Changing a minibinder against a CENP-V/GFA domain protein

The target was a CENP-V/GFA domain-containing protein from Alphaproteobacteria, possibly a single domain of the full protein. Its site was a largely hydrophobic patch of strands, bordered by loops carrying polar and charged residues.

Target sequence: MTDARCSCGALALSLAGPPALVAACHCIDCQRRTGAPFGVGAFYPTDTVAISGRPKEFVRDGGSGAKVRNYFCPDCGSTVYWRADRLPAMIGVAVGAIADPKFRPPAMSVFEQSKHVWVEITDAEHFEQGSAAKASR

The starting binder, a helical protein of 77 residues: SRLEELKEEAREYLKSGEVDEIEIIIYVIYLIQKYESADPDFDVEEALRELEEIFKDYGLEKVFKKAKYVFKKVRRQ

Backbone model:
């Protein structure tokens, strides 16, 4: 079991088993969401996540045009998890909310066209953009 | 069979709307892990081959090859 929480602890998750994937994202939305030069998310099957507390939702457009729903603590402001409408079986969890320096590293690093030049994500698959052609030719 | 169920689930996902590259990568990894965890005899390598053909039919062969590489990296962690 892994725990994640907002700064004040009022919004918390219990996570069963390992994440399916950990990814670093350098897109501008992730930079703004975290207030850091990039975000790191761990993606879990929805049925492995237990949520406690009362999050507030912020909805934005994702790369495919579908919605991404960020969940943050209204008391302290930390975003702890999000859902993408195109990935209904998954919950993204902020690795910063897990706050475990031994947590597994990202397997991929995406939107590197927006990456700060002094940031390096070692030993990951690197992508310049997070969105390719959407099932187009 | 479990493989045919996985293939049908993937086809339904691809029919349901436009998806981007990162969403596809996350989805592919989730899908394989779901079936593997439910059945210890599940043939992951065959599933990867069959999924590659399905994604090729949707014009997503290059994205799938990236997903396959990321999946193998995750397994070796």
């Amino acid at each position: 079991m892994t725990d994640a929480r907002c700064s004040c602890g009022a919004l918390a998750l219990s996570l069963a088993g390992p994440p399916a994937l950990v990814a670093a994202c350098h897109c501008i939305d992730c930079q703004r969401r975290t207030g850091a030069p990039f975000g790191v998310g761990a993606f879990y099957p929805t049925d492995t996540v237990a949520i406690s507390g009362r999050p507030k939702e912020f909805v934005r457009d994702g790369g495919s045009g579908a919605k991404v729903r960020n969940y943050f603590c209204p008391d302290c402001g930390s975003t702890v998890y999000w859902r993408a409408d195109r990935l209904p079986a998954m919950i993204g969890v902020a690795v910063g909310a897990i706050a475990d320096p031994k947590f597994r590293p990202p397997a991929m690093s995406v939107f590197e066209q927006s990456k700060h030049v002094w940031v390096e994500i070692t030993d990951a698959e690197h992508f310049e953009q997070g969105s390719a052609a959407k099932a187009s030719r | 069979s479990r493989l045919e169920e996985l293939k049908e689930e993937a086809r339904e996902y691809l029919k349901s709307g436009e998806v981007d590259e990162i969403e596809i990568i996350i989805y592919v990894i989730y899908l394989i892990q779901k079936y593997e965890s439910a059945d210890p005899d599940f043939d992951v390598e065959e599933a990867l081959r069959e999924l590659e053909e399905i994604f090729k039919d949707y014009g997503l062969e290059k994205v799938f090859k990236k997903a396959k590489y990321v999946f193998k990296k995750v397994r070796r962690q």

Every structure here, like every gain, loss or neutral result, was a computational estimate and not a measurement. Each design altered the best binder so far, called the parent, and its changes were carried forward only where stated.

1. Y13Q+E18D+D20S changed helix 1 and the following loop. The binder's Y13 and D20 only grazed the target, while its E18 lay against target K134 and made a backbone hydrogen bond to target R86. Predicted affinity fell. D18 kept the bond but lost K134, perhaps because aspartate is shorter, though the other changes may have contributed.

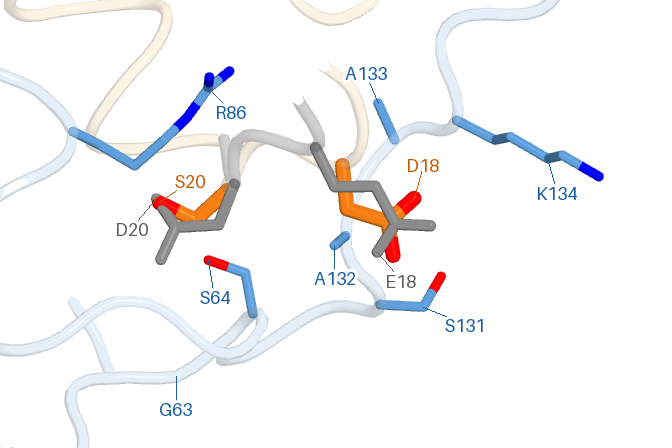
E18D and D20S near target S64, R86 and K134, with old side chains gray, new ones orange and target residues blue. Throughout, dashed lines are the polar contacts of just the one model drawn; the discussion ignores those that don't recur across predictions.

2. E18D+K66V+K73N repeated that loop change and replaced two helix 4 lysines: K66 had touched target F127, and K73 had met target A107 and A124 and formed a salt bridge with D123. The modelled interface deteriorated sharply. V66 still reached F127, but N73 had no stable partner and D18 lost its bond to target R86. Either loss could have mattered.

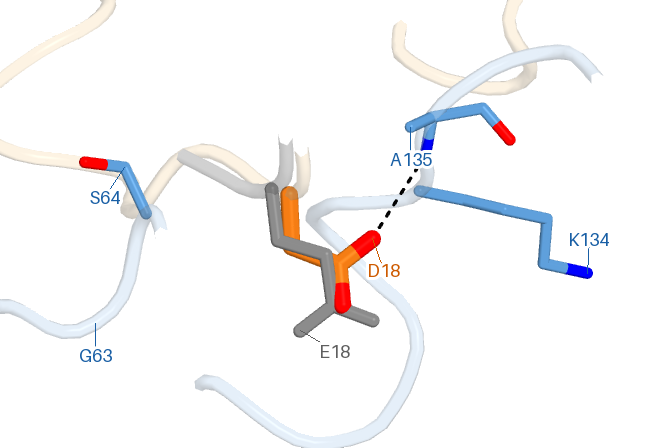
E18D near target S64, K134 and A135, with the old binder laid onto the new pose.

3. V70W enlarged a helix 4 residue nestled against target M108, E125 and F127. It was predicted to be very damaging. The binder could no longer be placed reliably, suggesting that tryptophan was too bulky for this space.

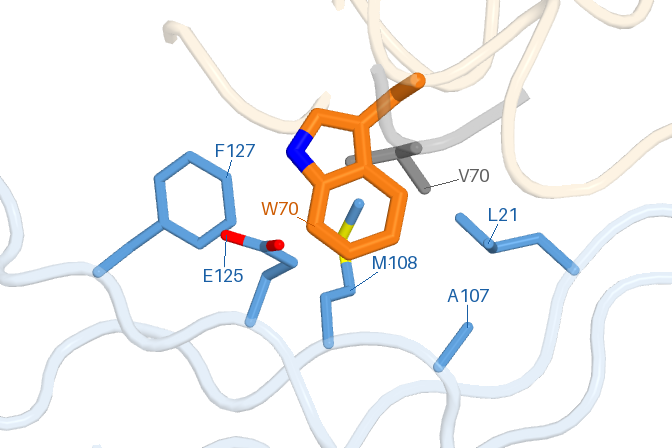
V70W among target M108, E125 and F127.

4. V19A trimmed a loop residue that brushed target S64, R86, K134 and A135. Predicted affinity rose, and this design became the parent. A19 made only faint contacts, but the binder's Y13 gained a hydrogen bond to the backbone of target R86. A smaller side chain may have let this region settle closer.

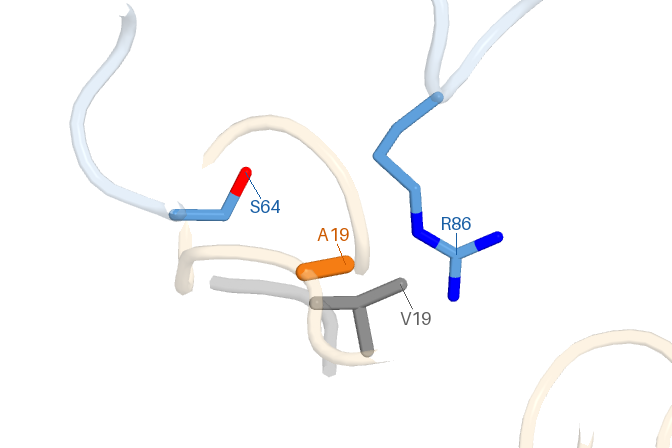
V19A beside target S64 and R86.

5. K15E reversed a charge on helix 1, at a position with no lasting target contact. It was predicted to be harmless. E15 found no partner either, which probably explained the indifference, although the binder's E23 lost its hydrogen bond to target S64 amid other rearrangements.

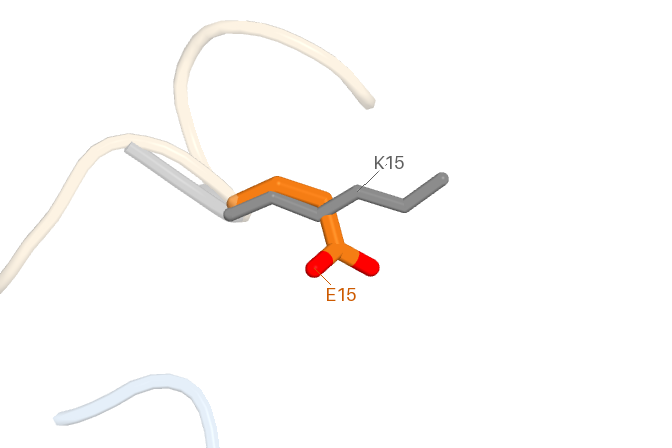
K15E, with no target residue near enough to draw.

6. E23Q neutralized a helix 2 glutamate that hydrogen-bonded to target S64 and rested on R86 and L87. This design was inferior by the score. Of those partners Q23 kept only L87. Since losing the S64 bond had just been tolerated, lost contact with the arginine seemed the likelier cost.

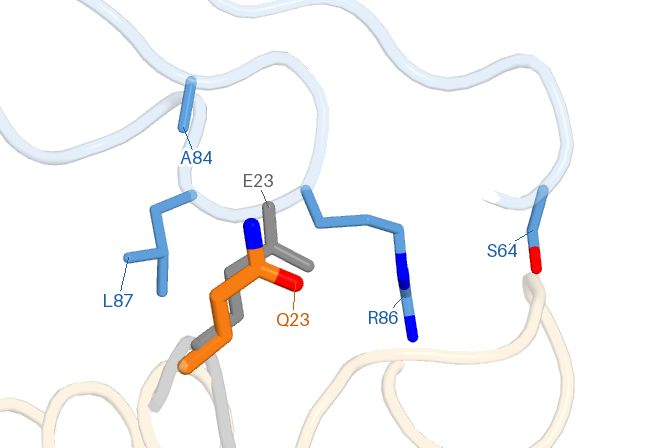
E23Q with target S64, R86 and L87.

7. Y13F+S16P+E21D replaced two residues hydrogen-bonded to target R86, Y13 and S16, along with E21, which skimmed target Q129. Predicted affinity held about level. F13 kept its packing and its own backbone bond to R86, P16 made no bond, and D21 met target G130 and S131. New packing may have offset the missing hydroxyls.

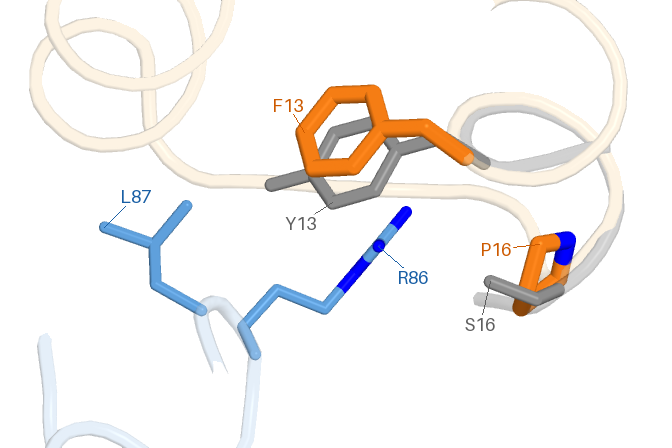
Y13F and S16P beside target R86 and L87.

8. Y13D+Y30I+V74D altered three helices. Y13 had held target R86, Y30 had covered target P45, A89 and M90, and V74 had lightly touched target A20, L21 and A107. Predicted affinity fell steeply. The binder shifted, and although D74 formed a salt bridge with target R104, D13 disengaged and I30 retained only M90. Removing two aromatic rings plausibly cost more than the bridge supplied.

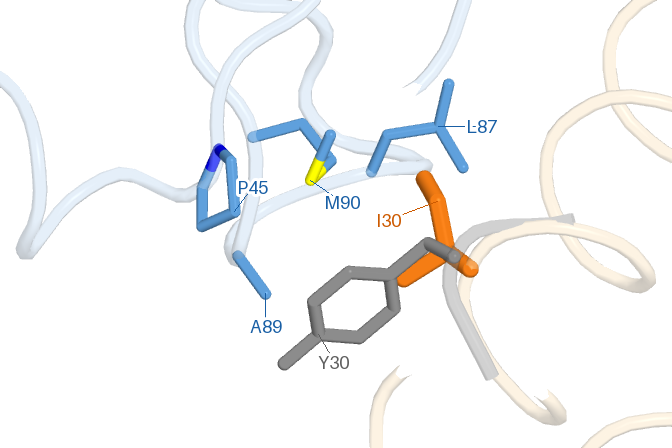
Y30I against target P45, A89 and M90.

9. E18Y+V74Y+Q77V changed the loosely engaged V74 and two loop residues: E18, backbone-bonded to target R86, and Q77, hydrogen-bonded to the backbone of target P105. The result was far inferior by the score. Both tyrosines gained contacts, Y18 around target K134 and Y74 around target L21 and R104. However, V77 lost its partner and the binder's Y13 let go of R86, so the added bulk may have displaced more useful interactions.

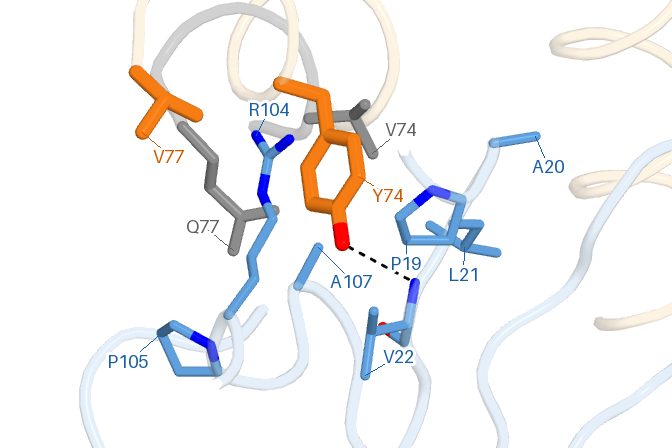
V74Y and Q77V near target L21, R104 and P105.

10. In I26N+Q33M+V74I, the binder's I26 had sat on target L21, F43 and L87, its Q33 had bonded to the backbone of target A20, and its V74 had grazed that same alanine. The combination was predicted to be very harmful. No dependable binding geometry emerged. A polar amide on the hydrophobic patch was a likely cause, but it was not tested alone.

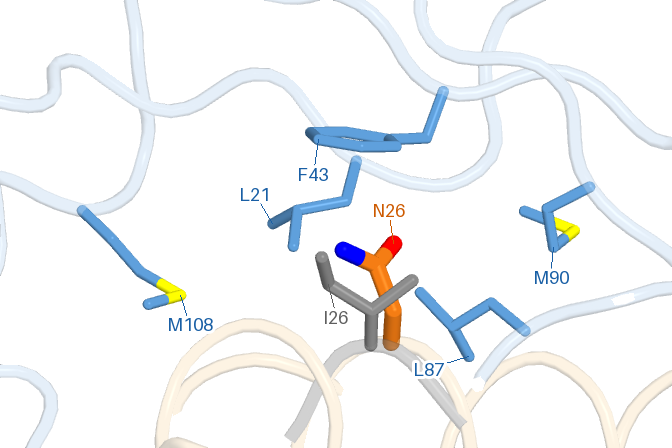
I26N among target L21, F43 and L87.

11. E53K reversed a charge on helix 3, where the glutamate had no persistent target partner. The change was predicted to be tolerated, with no real gain. K53 likewise stayed out of the interface, presumably leaving its charge little to act on.

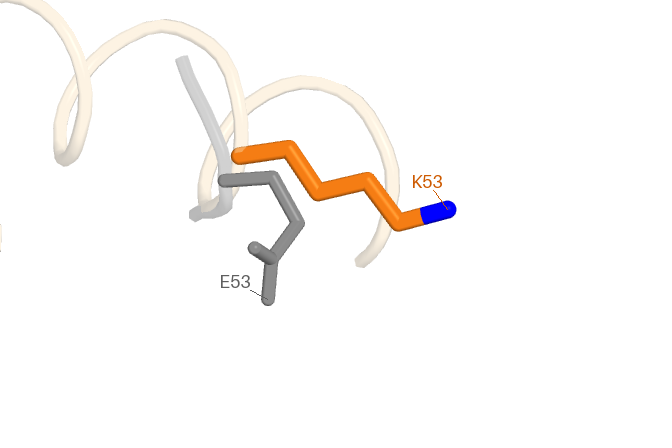
E53K, with no target residue within drawing distance.

12. Y13F+E23M+Y69R revisited the binder's Y13 and E23, both against target R86, and changed its Y69, which leaned on target E125. The modelled interface neither improved nor deteriorated appreciably. F13 stayed on R86, M23 lay along target A84, R86 and L87, and R69 added a salt bridge to E125. Methionine's packing may have substituted for glutamate's polar interactions, or the bridge may have masked a loss.

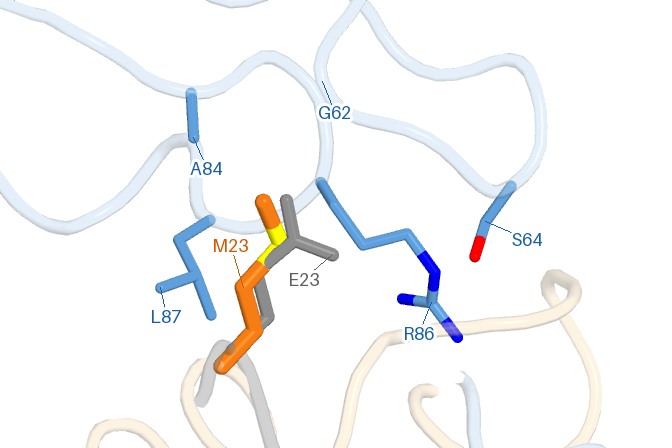
E23M with target A84, R86 and L87.

13. In E21D+I22F+Y69R, the old E21 had brushed target Q129, I22 had touched target V110, and Y69 had rested on target E125. The modelled interface improved, and all three changes entered the parent. F22 spread across target A23, F43, M108 and V110, R69 paired with E125, and D21 had no regular contact. The other two changes had each appeared in neutral designs, so the ring's fuller coverage of the hydrophobic strands was the likeliest explanation, though an unproven one.

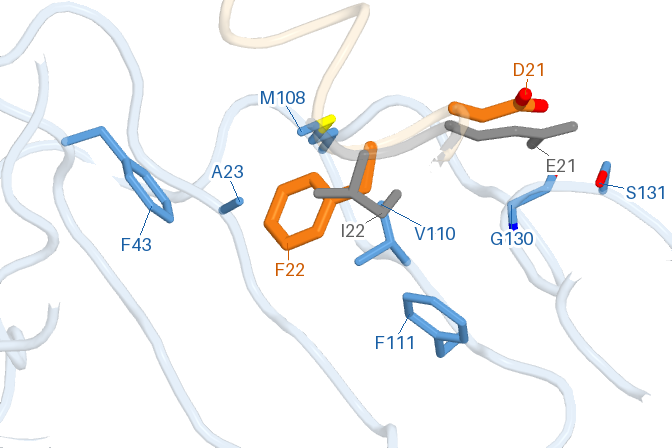
I22F and E21D near target A23, F43, M108 and V110.

14. I26F put another ring on helix 2, where isoleucine had contacted target L21, F43 and L87. Predicted affinity fell. F26 kept those partners and added target A23 and M108, so the contacts alone did not explain the fall. It may have crowded the binder's F22, which occupied the same surface.

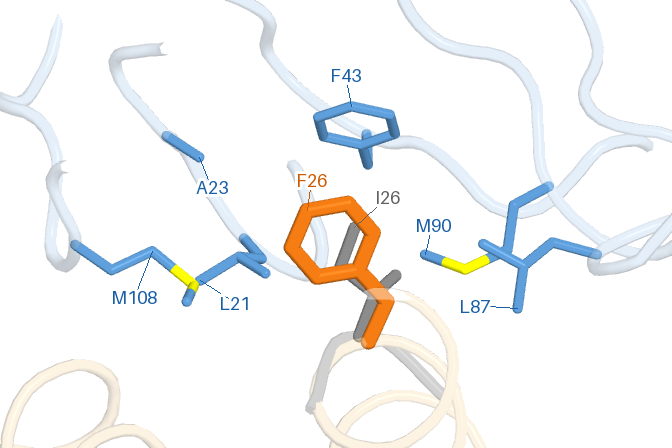
I26F among target L21, A23, F43, L87 and M108.

15. Y13F+Y58F+K66N changed Y13, on target R86, the unengaged Y58, and K66, on target F127. By the score, design and parent were about equal. F13 touched target R86 and L87, F58 remained unengaged, and N66 still met F127. The preserved packing apparently sufficed.

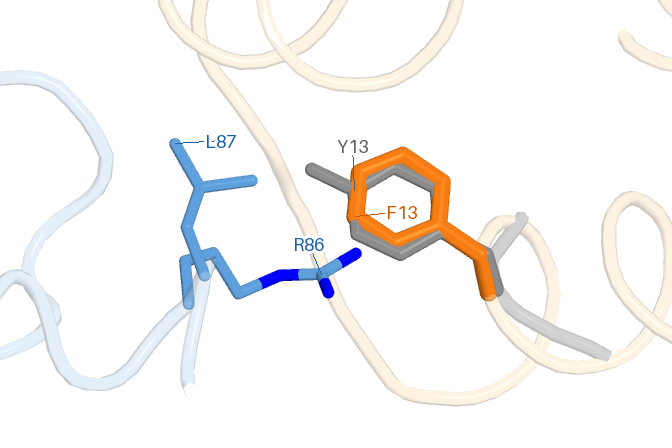
Y13F beside target R86 and L87.

16. E18M+I26E+V74E replaced E18, backbone-bonded to target R86, I26, on the hydrophobic patch, and V74, at its edge. The modelled interface deteriorated greatly. In a shifted pose, E74 formed a salt bridge with target R104, while binder positions 13, 17 and 18 lost their bonds to R86. E26 still faced target L21, F43 and L87, where burying a charge was probably costly.

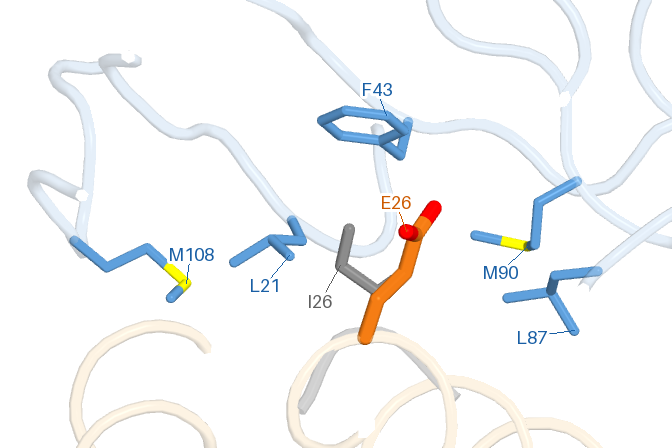
I26E among target L21, F43 and L87.

The best binder overall was design 13, carrying V19A+E21D+I22F+Y69R. It was far superior to the start by the score, and its interface was predicted with confidence.

Final sequence: SRLEELKEEAREYLKSGEADDFEIIIYVIYLIQKYESADPDFDVEEALRELEEIFKDYGLEKVFKKAKRVFKKVRRQ

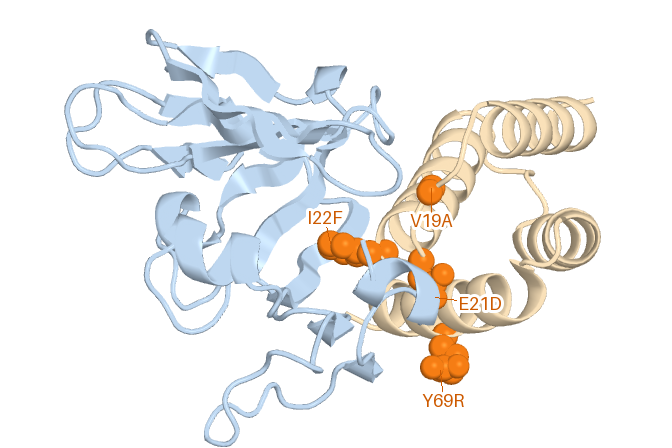
The final complex, with the target pale blue, the binder pale orange and side chains that differ from the start as orange spheres.

For this target, the predictions favored a closely fitted hydrophobic center: on the binder, phenylalanine at 22, isoleucine at 26 and a compact valine at 70, supported by I25, I29 and Y30. At one edge they favored surrounding target R86 with an aromatic residue at binder position 13, backbone bonds from 17 and 18, and glutamate or possibly methionine at 23, helped by a small alanine at 19. At the other, the preferred design set binder R69 and K73 against target E125 and D123.

The predictions argued against tryptophan at binder position 70, glutamine at 23, and a second phenylalanine at 26 beside F22. Designs with polar residues at 26, or replacements for Y30, K73 or V74, also fared badly, though always alongside other changes. Extra contacts and salt bridges brought no predicted benefit in designs that loosened the hold on target R86.